# A nanobody against 4-oxalocrotonate tautomerase

The target is 4-oxalocrotonate tautomerase from Pseudomonadota.

Target sequence: MPYLEIISPLLPAETKQRISRSVTEAVVAAFDVKAVTVTVFFQPLESSDYAHAGKLGYEDGRPVRVLIKVHAYRRDVDARRRAAAHITAGFNDACAPMVTDTAVYFFDRDLDEVAHDGMLASDHRVA

Starting nanobody, numbered sequentially along its chain: QVQLVESGGGLVQAGGTLKLSCAASGSTFSELSLAWYRQAPGKQRELVASILTEGGAYYADSVKGRFTISKDNAENTLYLRMNSLKPEDTAVYYCKARLFPSDDRYSYWGQGTQVTVSS

Here is the predicted structure of the unmutated complex.
């Protein structure tokens, strides 16, 4: 069920593969979920889609700001600390030598906010 | 099955150093997400440090700056180097492993090694 949205410049396919593996492992380890439940979406930006401090476009010599949104059922703060540390490390290591300023935002979902194949998670019987 | 055996515990004076080892067998070591936990008398088991398959590390605030987690894929061994030890670090230290990628949520635990820090 965890979904990650990664908002960054366009990255090479090999870099995205390494990121996908690293952030999936981070979520699996921190949130105690199966890898098969984790999906990652890459949402690439052109320079004209990015603005920071009121200025449009990426700037040479400055770290690129990246946003990673993590949608999951609620976890305690210790789990989020671990997830944030491992997600950030995994993303930044895969992107080297590109310097990134990586933010991780957690979006806690209730069971009645998620549906799979037209059925709310809150409507499933617990196995 | 993954088997984990901790070693390197013992009695040490405050301010001292110890290095714990956890030998792993029964699976490909590079596919293990690894961690050290500890349990002091009368307390719940707590995470000390973790290192994932690609080498990123996390530390609990109580040990950050004093402890270092590392691993050696060639020796199939996880390490915890503990510097500037304090009496409150006294605990049984456990190695934990989980396979990745895997559809299994099962965690493997060692039997633990005692660390005692005296004043």

All structures and binding outcomes here are computed predictions, untested by experiment.

## CDR1 and CDR3 around the target's E25

Q: The binder's S33 hydrogen-bonds to the target's E25. With S33R, does predicted binding drop?

A: Yes, sharply, and the starting design remains the incumbent. No reliable pose emerges. Arginine could pair with glutamate, but may be too long for this spot.

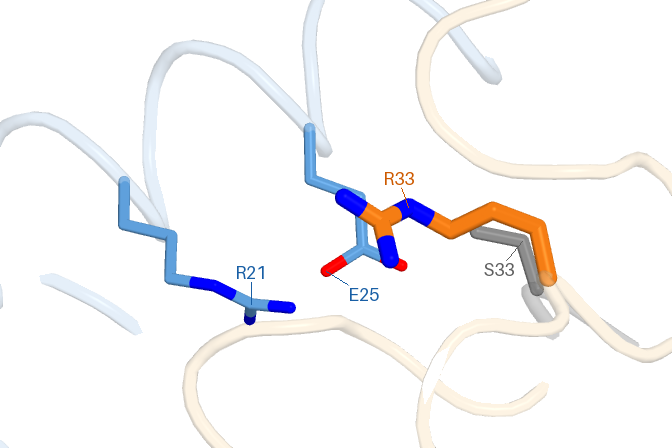
S33R laid onto the earlier pose near R21 and E25, with the old side chain gray, the new one orange and target residues blue. Only one of the repeated predictions is pictured each time, with dashes for its possible hydrogen bonds; only those that persist from model to model count as bonds in the text.

Q: The binder's F100 rests against the target's R21, T24, E25 and V28, while P101 grazes R21. Would F100W+P101L give a firmer predicted hold?

A: Yes, and this becomes the incumbent. W100 trades V28 for the target's A35, and L101 brushes R21 and A35. The binder's D103 gains a backbone hydrogen bond to the target's K34, though other contacts lapse. The larger ring may fit better, but neither replacement is tested alone.

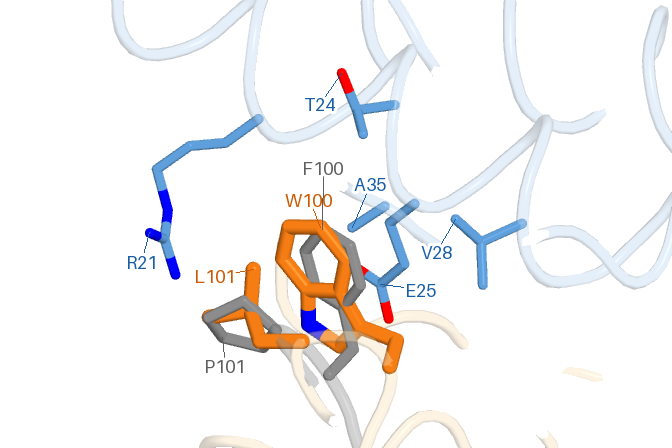
F100W+P101L beside the target's R21, T24, E25, V28 and A35.

Q: The binder's A57 skims the target's H86, and W100 covers R21, T24, E25 and A35. Which way does A57S+W100R move predicted binding?

A: Far downward, with no dependable pose. Swapping a broad ring for a positive charge near the target's R21 is the likelier cause.

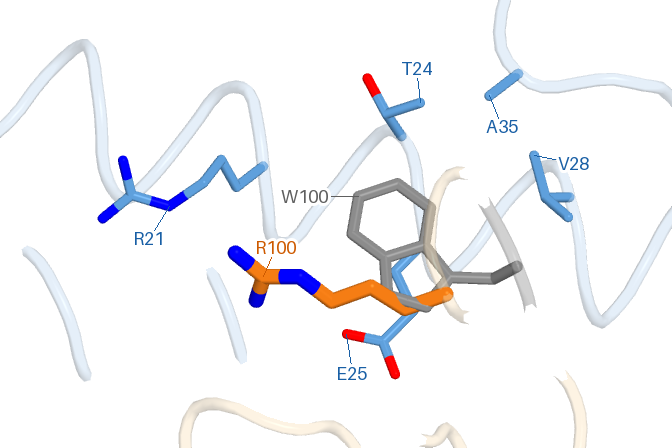
W100R with the target's R21, T24, E25, V28 and A35.

Q: The binder's S33 bonds to the target's E25, while R98 salt-bridges D32 and hydrogen-bonds to V33's backbone. Does S33K+R98Y lower predicted binding?

A: Yes, greatly, and the binder cannot be placed with confidence. Lysine may crowd position 33, and tyrosine lacks the charge to pair with D32.

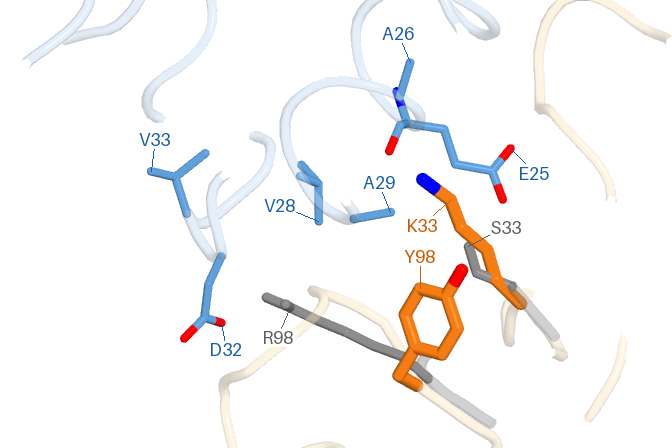
S33K+R98Y laid onto the earlier pose, near the target's E25, V28, D32 and V33.

## CDR2 across the target's helices

Q: The binder's E54 now only grazes the target's R18, R21, S22 and E25. Would E54F hold more firmly in the model?

A: Yes, and it becomes the incumbent. F54 settles against the target's S22, A89 and G90, and the binder's L52 also reaches A29. These small residues probably leave a surface that suits a nonpolar ring.

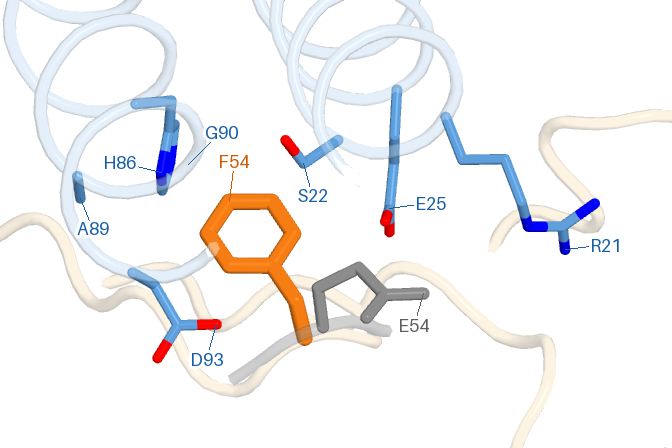
E54F among target residues including S22, A89 and G90.

Q: The binder's L52 contacts the target's E25, A26, A29 and H86, and F54 meets S22, A89 and G90. Where does L52V+F54Y take predicted binding?

A: Steeply down. V52 loses A26 and A29, while Y54 leaves A89 and G90 to lie against R21 and S22. Valine seems too short, and tyrosine's hydroxyl may not suit the nonpolar patch.

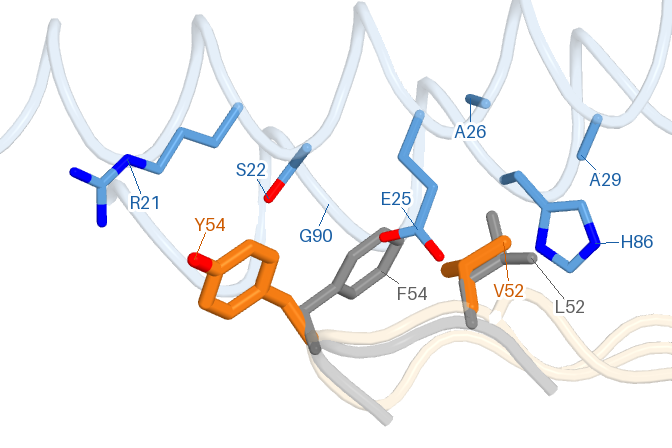
L52V+F54Y near the target's R21, S22, A26, A29 and G90.

Q: The binder's S33 bonds to the target's E25, and Y58 lies along R81, R82, A85 and H86. Does predicted binding fall with S33F+Y58L?

A: Yes, heavily, leaving no trustworthy pose. Every bulky residue tried at 33 accompanies this result, suggesting limited room, though losing the ring at 58 may contribute.

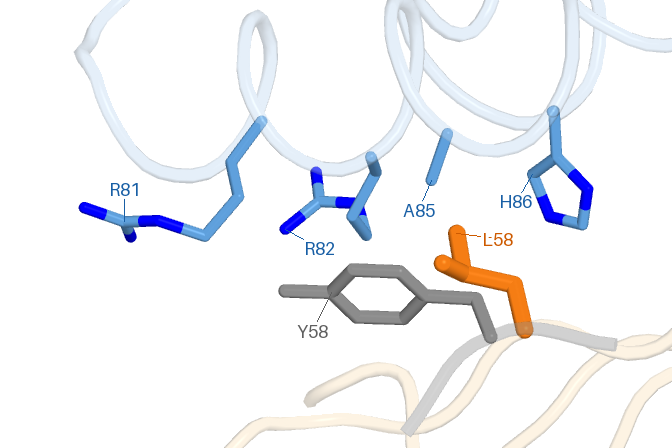
Y58L beside the target's R81, R82, A85 and H86.

Q: The binder's S50 hydrogen-bonds to the target's H86, and T53 both touches and hydrogen-bonds to E25. Would S50D+T53S firm up the predicted hold?

A: Yes, giving a new incumbent. D50 keeps the H86 bond, presses closer to that residue and adds a salt bridge to the target's R82. S53 retains both hydrogen bonds to E25. The new charge pair plausibly explains the gain, although it is not isolated. Meanwhile the binder's W100 loses A35, and its K96 sits near the like-charged R82.

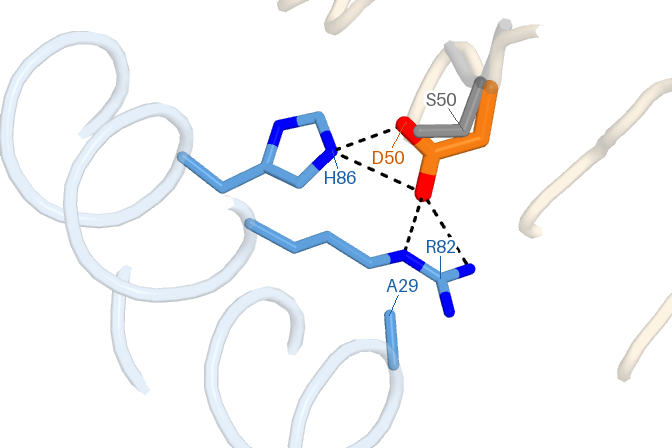
S50D with the target's A29, R82 and H86.

Q: The binder's L52 nestles among the target's E25, A26, A29 and H86, with A57 just reaching H86. Which direction does predicted binding take with L52Y+A57T?

A: Downward, by a lot. Y52 loses A29, T57 still only skims H86, and the binder's R98 loses contact with the target's V28. Tyrosine may be too large where valine seems too small, though both come with a second replacement.

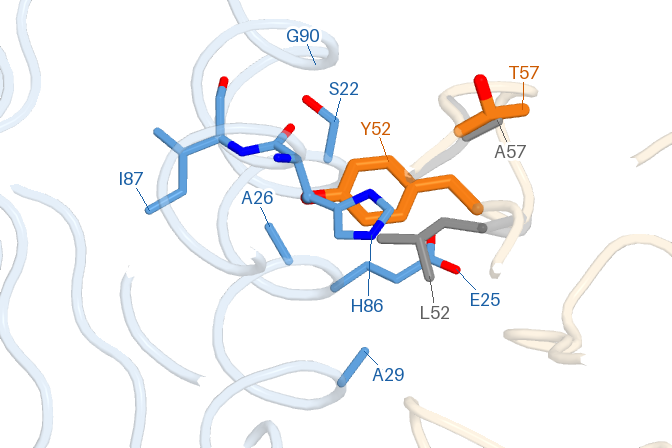
L52Y+A57T near the target's E25, A26, A29 and H86.

## CDR3 and CDR2 along the flanks

Q: The binder's L101 lightly brushes the target's R21 and A35. Does L101I reduce predicted binding?

A: No, it holds about steady, and the incumbent stays. I101 grazes only A35, so side-chain shape probably matters little here.

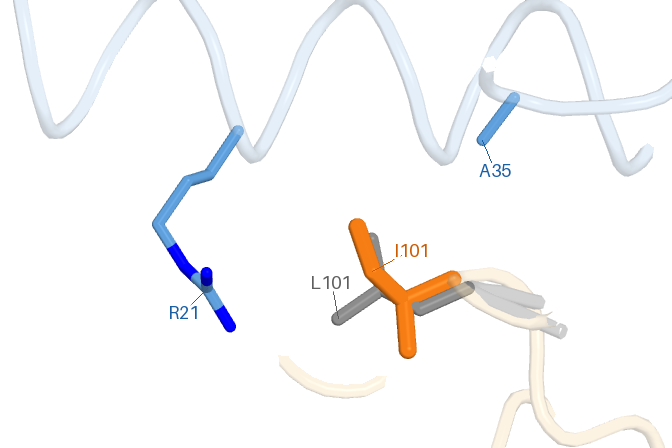
L101I near the target's R21 and A35.

Q: The binder's Y58 spans the target's R81, R82, A85 and H86, and D103 makes a backbone hydrogen bond with K34. Would Y58P+D103E grip more firmly in the model?

A: No, far less firmly. P58 loses both arginines, E103 loses the K34 bond, and the binder's R105 gives up its salt bridge to the target's D32. Damage in both regions probably adds up.

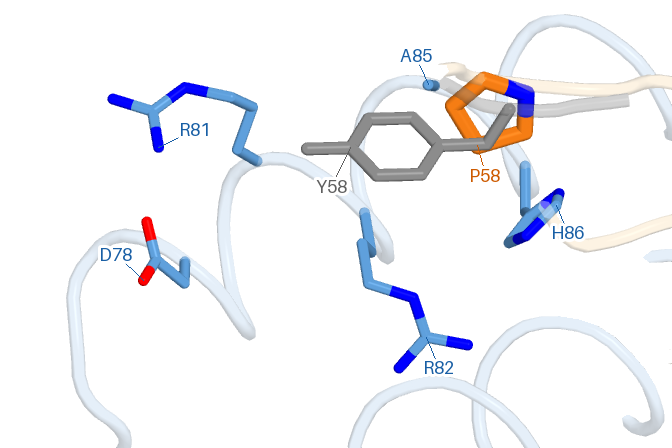
Y58P beside the target's D78, R81, R82, A85 and H86.

Q: The binder's Y58 leans on the target's R81, R82, A85 and H86. Which way does Y58E alone send predicted binding?

A: Downward. E58 keeps A85 and H86 but forms no salt bridge with either arginine. These long side chains apparently favor a ring to lie against, and opposite charge alone is no substitute.

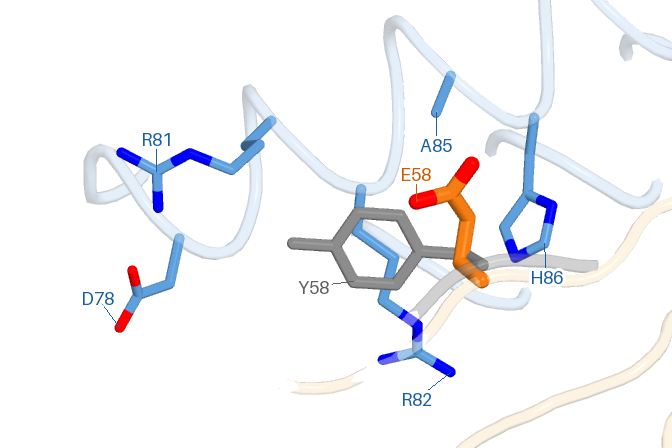
Y58E with the target's D78, R81, R82, A85 and H86.

Q: The binder's F54 covers the target's S22, A89 and G90, while R98 engages V28, D32 and V33. Does F54N+R98Y weaken predicted binding?

A: Yes, severely. N54 makes only glancing contacts, Y98 keeps just V28, and the binder's E31 loses a salt bridge to the target's R21. A new hydrogen bond from the binder's W100 to E25 apparently cannot offset the lost packing and charge pairs.

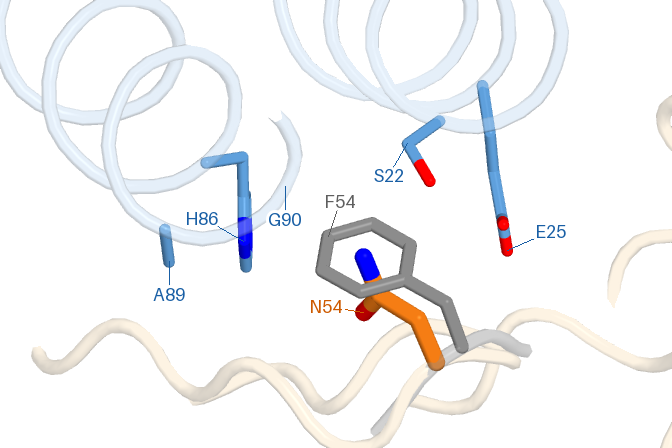
F54N near the target's S22, E25, H86, A89 and G90.

Q: The binder's L101 sits at the fringe of the target's R21 and A35. Would L101F give a firmer predicted hold?

A: No, about as firm as before, so the incumbent stands. F101 only skims A35. As with L101I, the binder's K96 is no longer close to the target's R82, with no evident benefit.

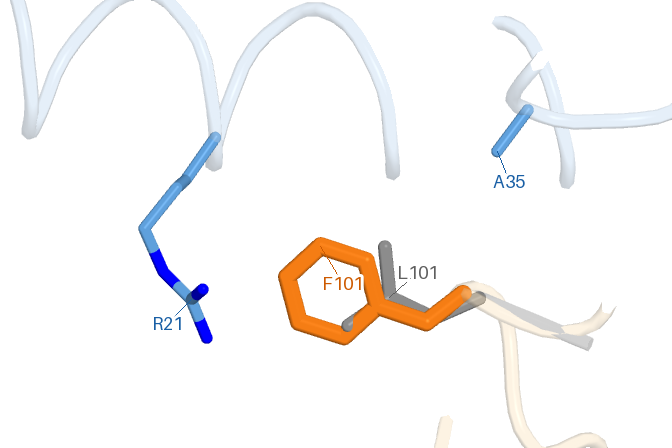
L101F beside the target's R21 and A35.

Q: The binder's D50 engages the target's R82 and H86, and W100 rests on R21, T24 and E25. Where does predicted binding go if D50S+W100F restores both starting residues?

A: Far down. S50 keeps the H86 hydrogen bond but loses the R82 salt bridge, while F100 trades T24 for V28. At least one of D50 and W100 seems important, but this step cannot say which.

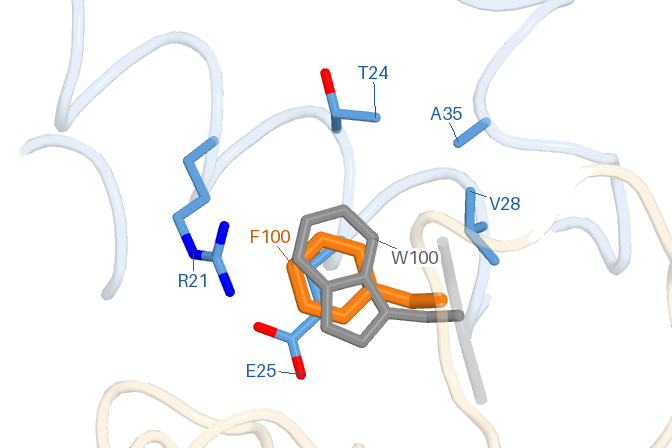
W100F with the target's R21, T24, E25, V28 and A35.

## The whole interface

The best design carries S50D+T53S+E54F+F100W+P101L. Its modelled interface is confident, and its predicted binding is far better than that of the start.

Final sequence: QVQLVESGGGLVQAGGTLKLSCAASGSTFSELSLAWYRQAPGKQRELVADILSFGGAYYADSVKGRFTISKDNAENTLYLRMNSLKPEDTAVYYCKARLWLSDDRYSYWGQGTQVTVSS

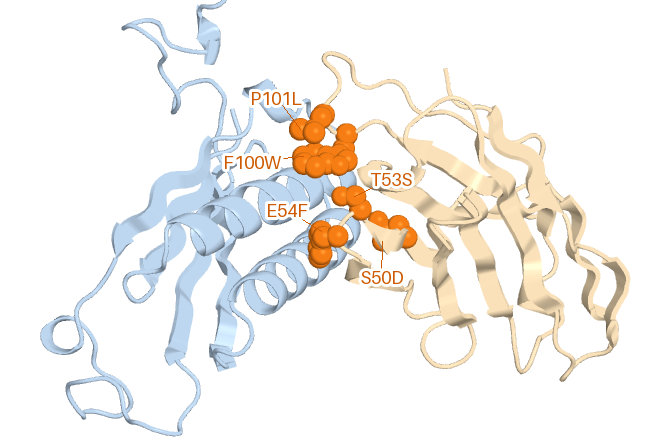
The final complex, with the target pale blue, the binder pale orange and side chains differing from the start as orange spheres.

The predictions favor aromatic side chains at three binder positions: F54 over the target's S22, A89 and G90, Y58 along R81, R82, A85 and H86, and W100 against R21, T24 and E25. Single replacements support the first two, while W100 changes only in pairs. The binder's 52 appears to need leucine's intermediate size to reach A26 and A29.

Around this packing, the models favor small hydrogen-bonding residues at 33 and 53 facing the target's E25, aspartate at 50 facing R82 and H86, and arginines at 98 and 105 pairing with D32. Position 101 tolerates each large nonpolar residue tried.

The predictions argue against bulk at 33 and giving up the ring at 58. On paired evidence, they also disfavor resizing 52, polar groups on the patch beneath 54, removing the charge at 98 and adding a positive one at 100.